# Editing a nanobody against UPF0102 protein EYC68_19600

The target, UPF0102 protein EYC68_19600 from a Chloroflexota bacterium: MATNTHARKNFGDSAERLAALHLEQNGYQILARNVRTRYGEIDLVAQDADGLAFVEVKARRTRNHGAPEEALTPRKQLKLVQLGDTFIAEHELFHDKAWRIDVVAIELDKTGKLIRVEIIKNAVQM

The starting nanobody: QVQLVESGGGLVQAEGSLRLSCLVSGDIFEYYSLGWYRQAPGKQREFVARILSLGKTIYADSVRGRFTISKDNSKKTLYLQMGSLQPEDTAVYYCRLVQGKSYWGQGTQVTVSS

The predicted pose of the binder on its target:
Amino acid sequence: MATNTHARKNFGDSAERLAALHLEQNGYQILARNVRTRYGEIDLVAQDADGLAFVEVKARRTRNHGAPEEALTPRKQLKLVQLGDTFIAEHELFHDKAWRIDVVAIELDKTGKLIRVEIIKNAVQM
Amino acid sequence: QVQLVESGGGLVQAEGSLRLSCLVSGDIFEYYSLGWYRQAPGKQREFVARILSLGKTIYADSVRGRFTISKDNSKKTLYLQMGSLQPEDTAVYYCRLVQGKSYWGQGTQVTVSS
Repeated sequence: MATNTHARKNFGDSAERLAALHLEQNGYQILARNVRTRYGEIDLVAQDADGLAFVEVKARRTRNHGAPEEALTPRKQLKLVQLGDTFIAEHELFHDKAWRIDVVAIELDKTGKLIRVEIIKNAVQM
Repeated sequence: QVQLVESGGGLVQAEGSLRLSCLVSGDIFEYYSLGWYRQAPGKQREFVARILSLGKTIYADSVRGRFTISKDNSKKTLYLQMGSLQPEDTAVYYCRLVQGKSYWGQGTQVTVSS
């Protein structure tokens, strides 16, 4: 298969598309992307058999520093909860829905080659 | 793991009041939303009220203005203050917590007599 060298683009948008594809392959339905609220943006809103998930996409080129997605700071965790609450409050269809925070971790090597894609379910602990 | 224990149900006359409590054990934190659901005999379980982690409350239309949901984070307890009770409020009431999967309490019976 030939590659299109002139169509290579910024990897940030590609990382979110890769995350969405991986989620769909793992039983999620993508409901919305890049949802803006007055308090920030939700990367992906998705649903699986276990319910509604607000998904944070984390892409890194290397793991040399050893700070993967499991190390969401308390500040980031609180912000994700606030975004989830805001989404629920603004969307009547979801008023009675349980929700969680999932992370999709995308790791690339220094040349940009995909190393792994991992879904971290329920990444904000109770 | 996480356990939810409802209490405060009982028999009450129409127009009466009752307060339900739900004690949540384990590492429950104030960021997740908590809610009350109910199931009357022969009916589907239905949503009653929810308090979001930031404190916003949401009510089913059938209970709005009559019921008040609240929580006390220091006591890890969710409350439902029910007023102006009617016979159609008769049901088993369940509290619910979300953490990956939904966690449900055992339920407490509320019976409203005419």

The site combines a helical stretch of the target (Leu78 to Ala89), a loop (Phe94 to Trp99) and the chain's end (Val124 to Met126). Numbering is sequential along each chain, and residues belong to the binder unless marked as the target's.

All structures and outcomes here are computed, not measured. Each design is made from, and compared with, the best so far, called the incumbent.

## D27S + L97F + G100L

Asp27 in CDR1 has no lasting contact. In CDR3, Leu97 grazes target Met126, and Gly100 grazes target Arg100 and Asn122. Do these edits raise predicted affinity, lower it or leave it alone?

They lower it sharply, and no reliable pose emerges. The enlarged CDR3 residues may crowd the target, but no edit is isolated.

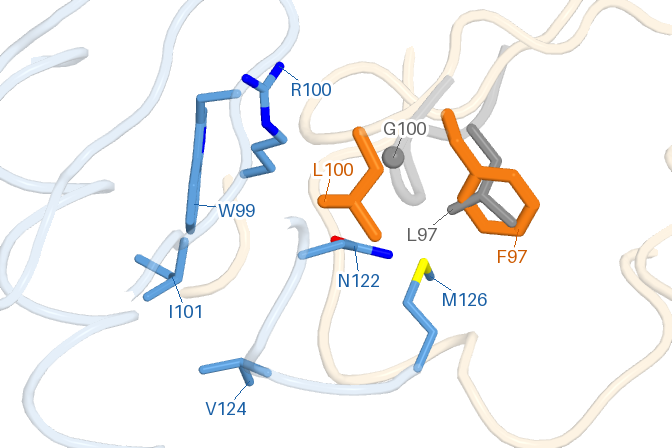
G100L and L97F laid onto the earlier pose near target Asn122 and Met126, with old side chains gray, new ones orange and target residues blue. In every panel, a dashed line is a polar contact in that particular model; the text counts only contacts that most of the models share.

## Y31I + Y32G + S33K

In CDR1, Tyr31 rests on target Leu78 and Tyr32 on target Met126, while Ser33 has no regular partner. A colleague expects weaker binding; does the prediction agree?

Yes, it is far weaker, with no dependable placement. Removing both rings plausibly uncovers this hydrophobic patch.

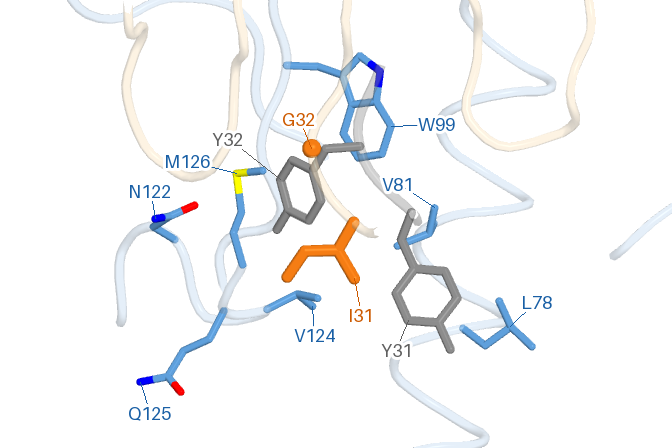
Y32G and Y31I laid onto the earlier pose near target Leu78 and Met126.

## Y31S + R50Y + K56R

Tyr31 covers target Leu78. In CDR2, Arg50 hydrogen-bonds to the backbone of target His95 and Lys97, and Lys56 lies against target Ala89. Would we regret ordering this design?

Probably: predicted binding falls steeply and the pose becomes uncertain. Losing arginine's hydrogen bonds is one possible cause.

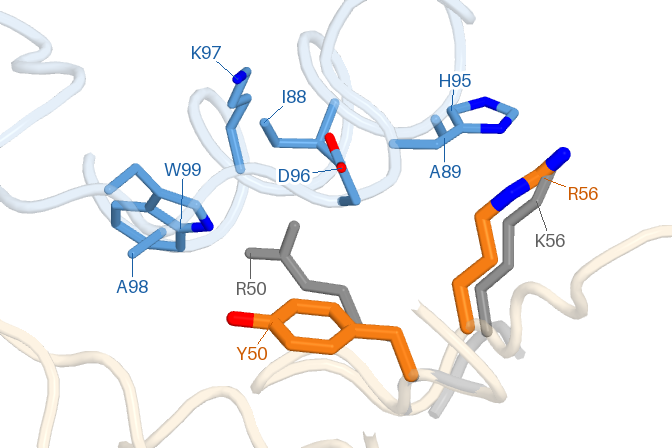
R50Y and K56R laid onto the earlier pose near target Ala89, His95 and Lys97.

## S33N + L52P + L54E

Ser33 has no lasting contact. CDR2's Leu52 meets target Asp85, Ile88 and Ala89, and Leu54 meets target Gln82. How should we classify this design?

It is predicted to reduce affinity greatly, and finds no clear pose. Proline could distort the loop, and glutamate brings negative charge near target Asp85.

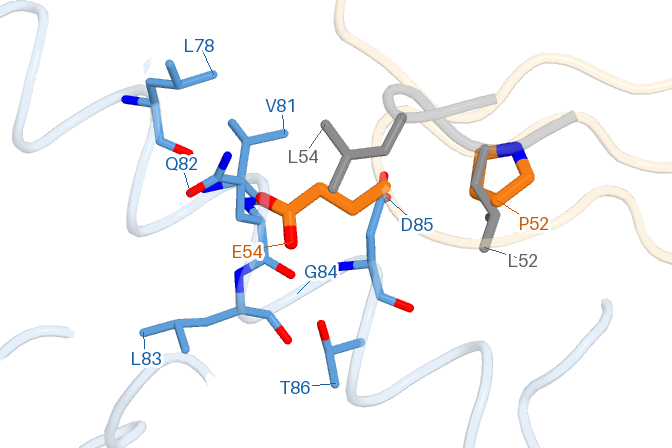
L54E and L52P laid onto the earlier pose near target Gln82 and Asp85.

## S53P

Ser53 in CDR2 hydrogen-bonds to target Asp85 through both backbone and side chain. Is it true that proline binds more poorly in the model?

Yes, and its placement is unreliable. Proline has neither a backbone NH nor a hydroxyl to offer the carboxylate, which likely explains the loss.

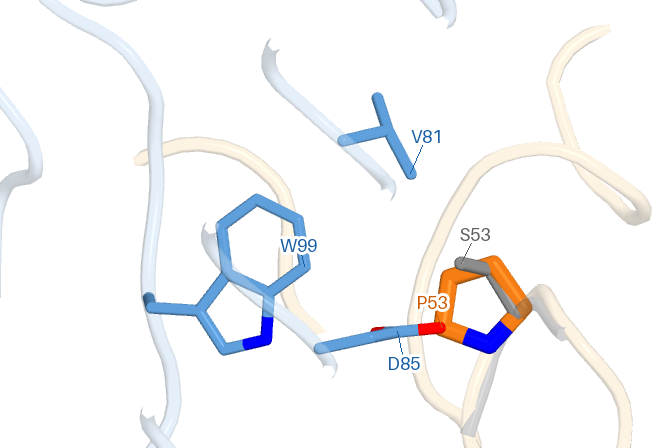
S53P laid onto the earlier pose near target Val81, Asp85 and Trp99.

## R50E

Arg50 bonds to the backbone of target His95 and Lys97. Is glutamate an order we would regret?

Probably: modelled binding is far worse, without a settled pose. Glutamate cannot donate hydrogen bonds to backbone carbonyls, and target Asp96 may repel it.

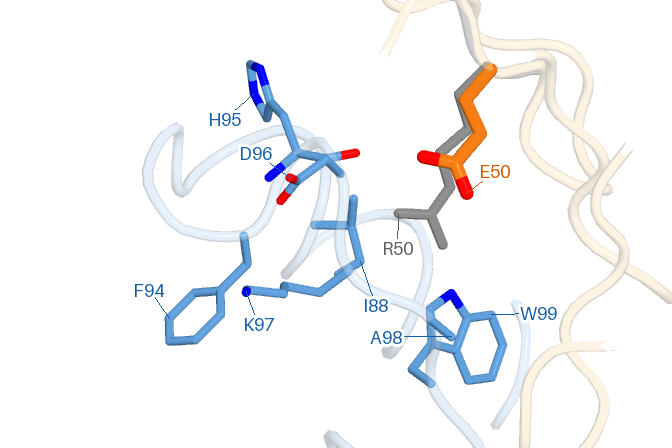
R50E laid onto the earlier pose near target His95, Asp96 and Lys97.

## R96T

Arg96, at the base of CDR3, only brushes target Ala98. Is threonine helpful, harmful or neutral?

It is predicted to be very harmful, leaving no trustworthy pose. So slight a contact does not explain the drop.

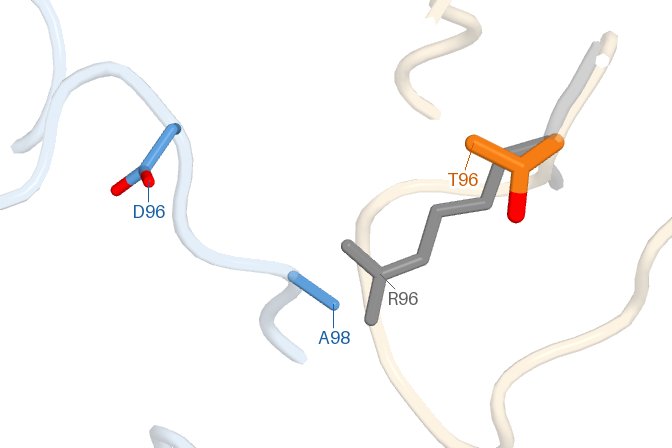
R96T laid onto the earlier pose near target Asp96 and Ala98.

## K56G

Lys56 leans on target Ala89. A colleague thinks that removing its side chain weakens predicted binding; is that so?

No, it strengthens, and K56G enters the incumbent. Gly56 makes no lasting contact, but Ser33 gains a hydrogen bond to target Asp85 and Arg50 settles against target Ile88. Glycine's flexibility may let CDR2 seat better.

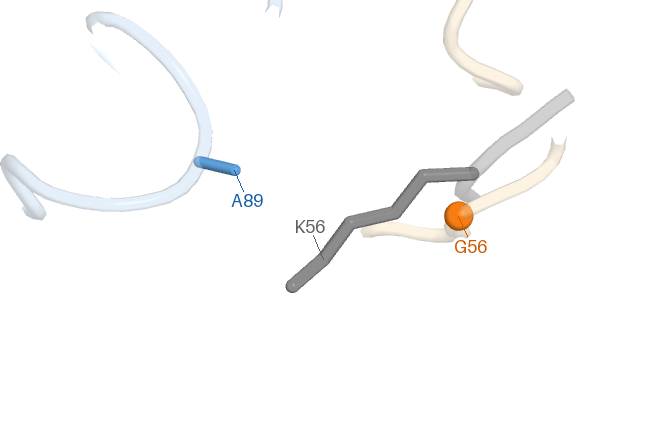
K56G beside target Ala89.

## R50I

Arg50 now lies against target Ile88 while still bonding to the loop's backbone. Would we regret isoleucine here?

Probably: predicted binding collapses, along with confidence in the pose. Isoleucine is hydrophobic but short and unable to hydrogen-bond, suggesting that nonpolar contact alone is insufficient.

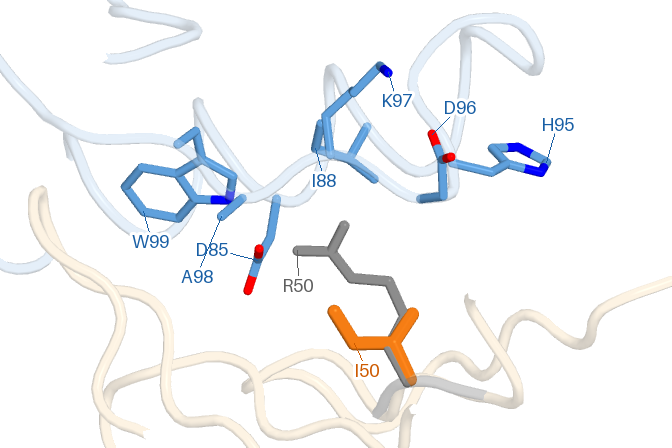
R50I laid onto the earlier pose near target Ile88, His95 and Lys97.

## R50K + L52I + G100A

Arg50 links target Ile88 with His95 and Lys97, Leu52 touches target Asp85, and Gly100 shares a backbone hydrogen bond with target Trp99. Do these conservative edits enhance, reduce or preserve predicted affinity?

They reduce it heavily, and no convincing pose remains. Lysine keeps the charge but lacks arginine's fan of donors, though the other edits could also be responsible.

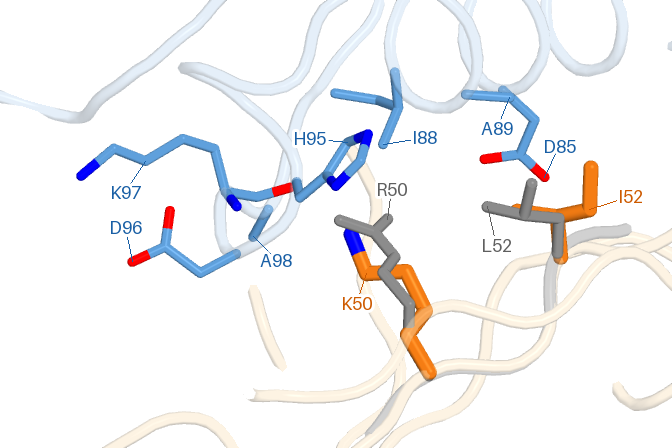
R50K and L52I laid onto the earlier pose near target Asp85, Ile88 and His95.

## R50Y + L52G + V98L

Arg50 holds the target's loop and Leu52 touches target Asp85. CDR3's Val98 rests on target Ala98 and pairs backbones with target Trp99. Is a colleague justified in expecting poorer binding?

Yes, the prediction is much poorer and the placement doubtful. Losing Arg50 could suffice, so we learn little about the other edits.

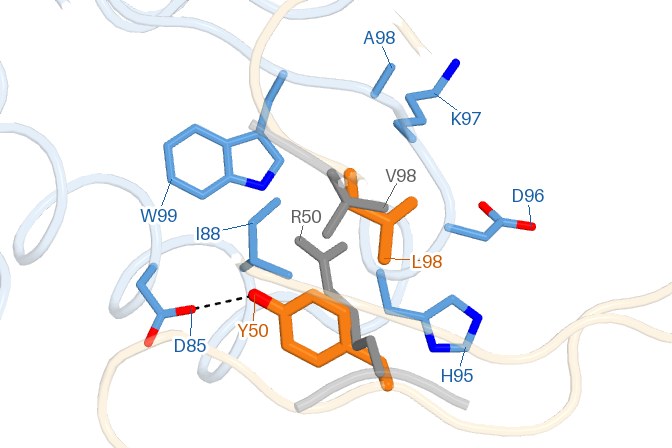
R50Y and V98L near target His95, Lys97 and Ala98.

## Y31F + V98F + G100S

Tyr31 touches target Leu78 and Val98 touches target Ala98, while Val98 and Gly100 both pair backbones with target Trp99. Would this order disappoint us?

No, predicted binding improves, and all three edits carry forward. Phe31 shifts to target Met126, Phe98 spans target Asp96 and Ala98, and Ser100 skims target Asp50 and Ala98. Leu52 gains target Ile88, and Leu54 gains target Leu78 and Val81.

The backbone pairing disappears, as do Ser33's bond to target Asp85 and the contacts of framework Tyr37 and Phe47 with target Asp96. Broader hydrophobic contact may outweigh these losses, though no single edit can be credited.

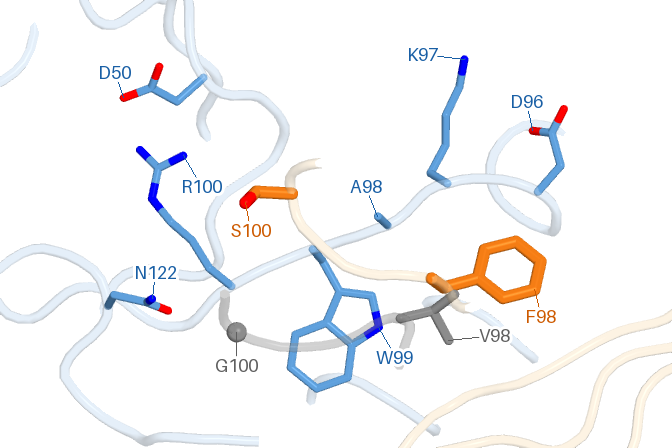
V98F and G100S near target Asp50, Asp96, Ala98 and Trp99.

## L54V

Leu54 lies across target Leu78, Val81 and Gln82, and its backbone bonds to target Asp85. Where does valine fall: better, worse or neutral?

It is about neutral in the prediction, so Leu54 stays. Val54 touches target Gln82 and Asp85, and Phe31 moves from target Met126 to Leu78. Ser33 and Tyr37 regain their hydrogen bonds, while Arg96 loses one to target Asp96's backbone. These exchanges seem to cancel.

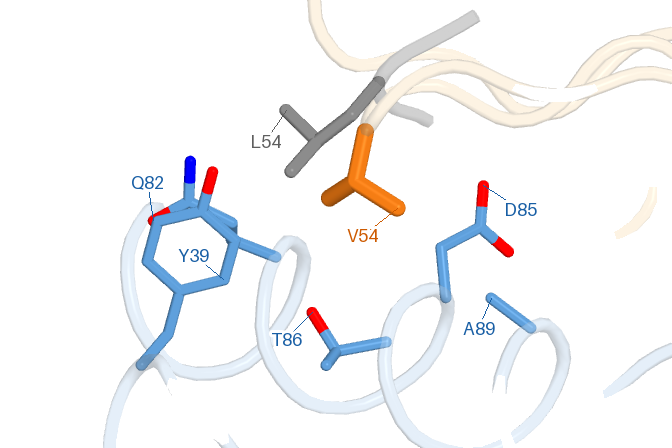
L54V near target Gln82 and Asp85, with the old binder laid onto the new pose.

## S53T + R96G + F98T

Ser53's backbone bonds to target Asp85, Arg96 bonds to target Asp96's backbone, and Phe98 covers target Asp96 and Ala98. Does the model support a colleague who expects weaker binding?

Yes, it is far weaker, with no secure pose. Giving up Phe98's broad ring may matter, but the edits are not separated.

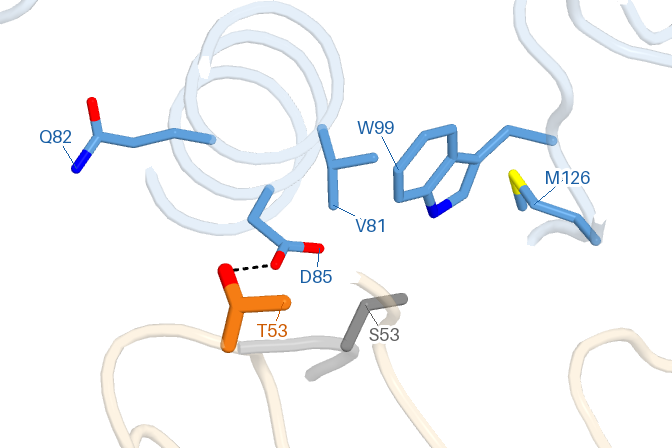
S53T near target Val81, Asp85 and Trp99.

## S53V + R96G + S100G

Ser53 and Arg96 hydrogen-bond to target Asp85 and Asp96 respectively, and Ser100 skims target Asp50 and Ala98. Would we regret this combination?

No, modelled binding improves, and it becomes the incumbent. Val53 keeps the backbone bond and nestles against target Val81, Asp85 and Trp99. Gly96 has no lasting contact, and Gly100 only light ones. Tyr37 now bonds to target His95's backbone and touches target Asp96, Phe47 meets target His95, and Ile28 leaves target Met126.

Valine plausibly suits the hydrophobic space beside the helix, although its share of the gain is unknown. R96G is tolerated here, so it is unlikely to explain the previous design's drop by itself.

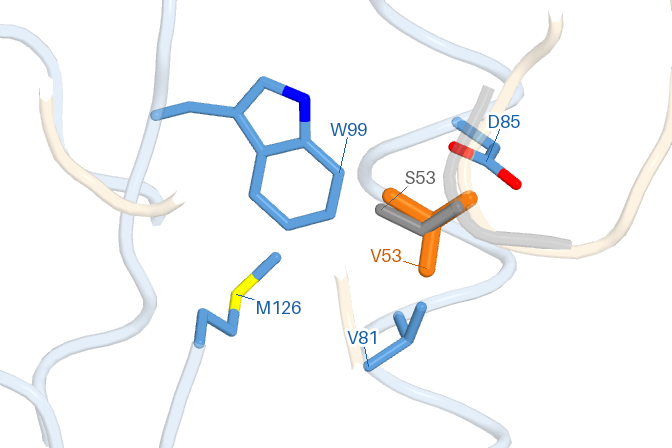
S53V near target Val81, Asp85 and Trp99.

## F29L + L52Y + L54Y

CDR1's Phe29 rests on target Met126. Leu52 touches target Asp85 and Ile88, and Leu54 touches target Val81 and Gln82. Does predicted affinity rise, fall or hold?

It falls a long way, and the pose is unresolved. Two tyrosines may be too bulky against the helix, and Leu29 offers less surface than the ring.

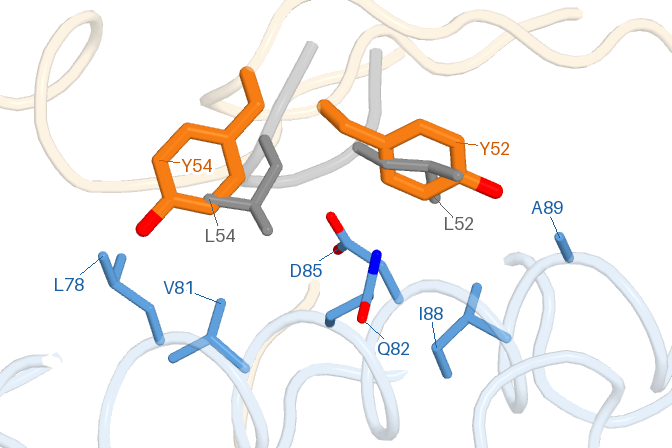
L52Y and L54Y laid onto the earlier pose near target Val81, Asp85 and Ile88.

## L34M

Leu34 in CDR1 makes no regular contact. A colleague suspects that methionine binds less well; should we agree?

No, predicted binding is comparable, and Leu34 stays. Met34 also remains off the interface, probably facing the nanobody's core.

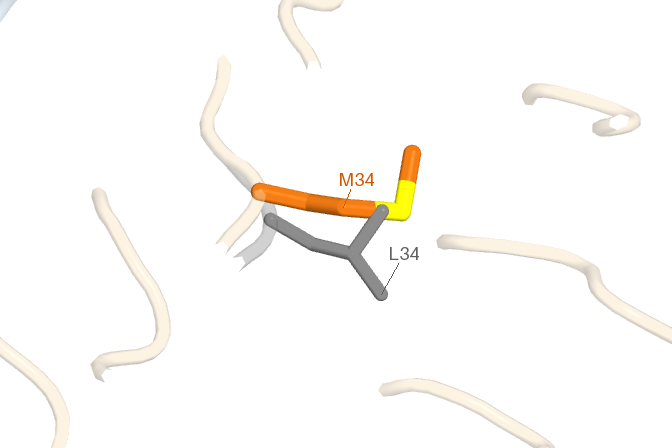
L34M, with no target residue close enough to be drawn.

## F29Q + F31Y + I58A

Phe29 touches target Met126, and Phe31 spans target Leu78, Val81, Val124 and Met126. CDR2's Ile58 meets target Ala89 and His95. Is this an order to regret?

Probably, since predicted binding worsens. Gln29 still reaches target Met126 and Tyr37 adds contact with target His95, but Tyr31 lets go of target Leu78 and Ala58 loses both partners. Thinner hydrophobic coverage is the likely cost.

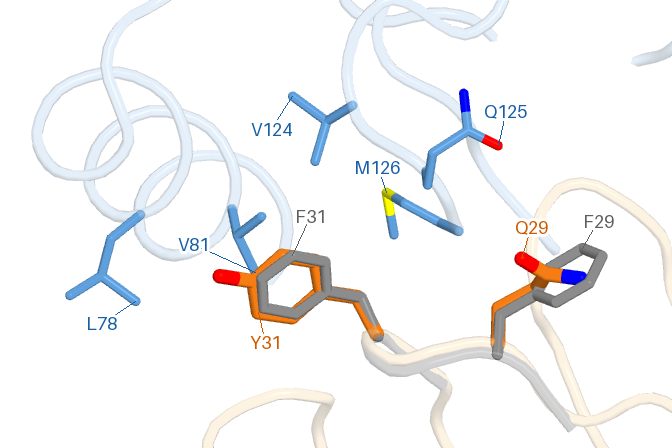
F31Y and F29Q near target Leu78, Val81, Val124 and Met126.

## F31H + L52I + S102R

Phe31 covers the hydrophobic patch, Leu52 lies on target Asp85 and Ile88, and CDR3's Ser102 brushes target Asp96 and Ala98. Is this design enhancing, reducing or neutral?

It is strongly reducing in the prediction, with no credible pose. Polar histidine may suit the patch poorly, though isoleucine's branching or arginine's bulk could contribute.

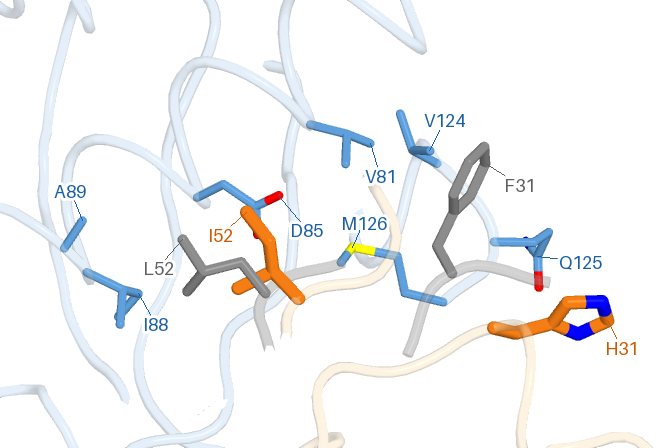
L52I and F31H laid onto the earlier pose near target Val81, Ile88 and Met126.

## The resulting design

The best design overall carries Y31F + S53V + K56G + R96G + V98F, with Gly100 restored. It is predicted to bind far better than the start, through a confidently modelled interface.

Its sequence: QVQLVESGGGLVQAEGSLRLSCLVSGDIFEFYSLGWYRQAPGKQREFVARILVLGGTIYADSVRGRFTISKDNSKKTLYLQMGSLQPEDTAVYYCGLFQGKSYWGQGTQVTVSS

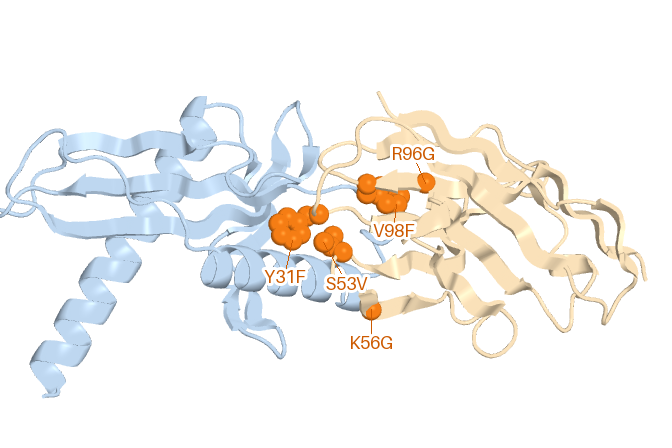
The whole final complex, target pale blue and binder pale orange, with side chains that differ from the start as orange spheres.

## What this target wants

The predictions most clearly favor Arg50, which lies against target Ile88 and bonds to the backbone of target His95 and Lys97. Along the helix, they favor aliphatic side chains at 52, 53, 54 and 58, with the backbones of 53 and 54 free to bond to target Asp85. Valine serves about as well as leucine at 54, and glycine beats lysine at 56.

Aromatic residues appear to suit the flanks: Phe31 over target Leu78, Val81, Val124 and Met126, Phe29 alongside Gln99 on target Met126, and Phe98, Tyr37 and Phe47 against the target's loop. Glycine is accommodated at 96 and 100.

The predictions argue against replacing Arg50, proline at 53 and threonine at 96. More tentatively, because those edits came in groups, they disfavor changing Leu52, placing charged or bulky residues at 54, and trading the rings at 29, 31 and 98 for smaller or more polar side chains.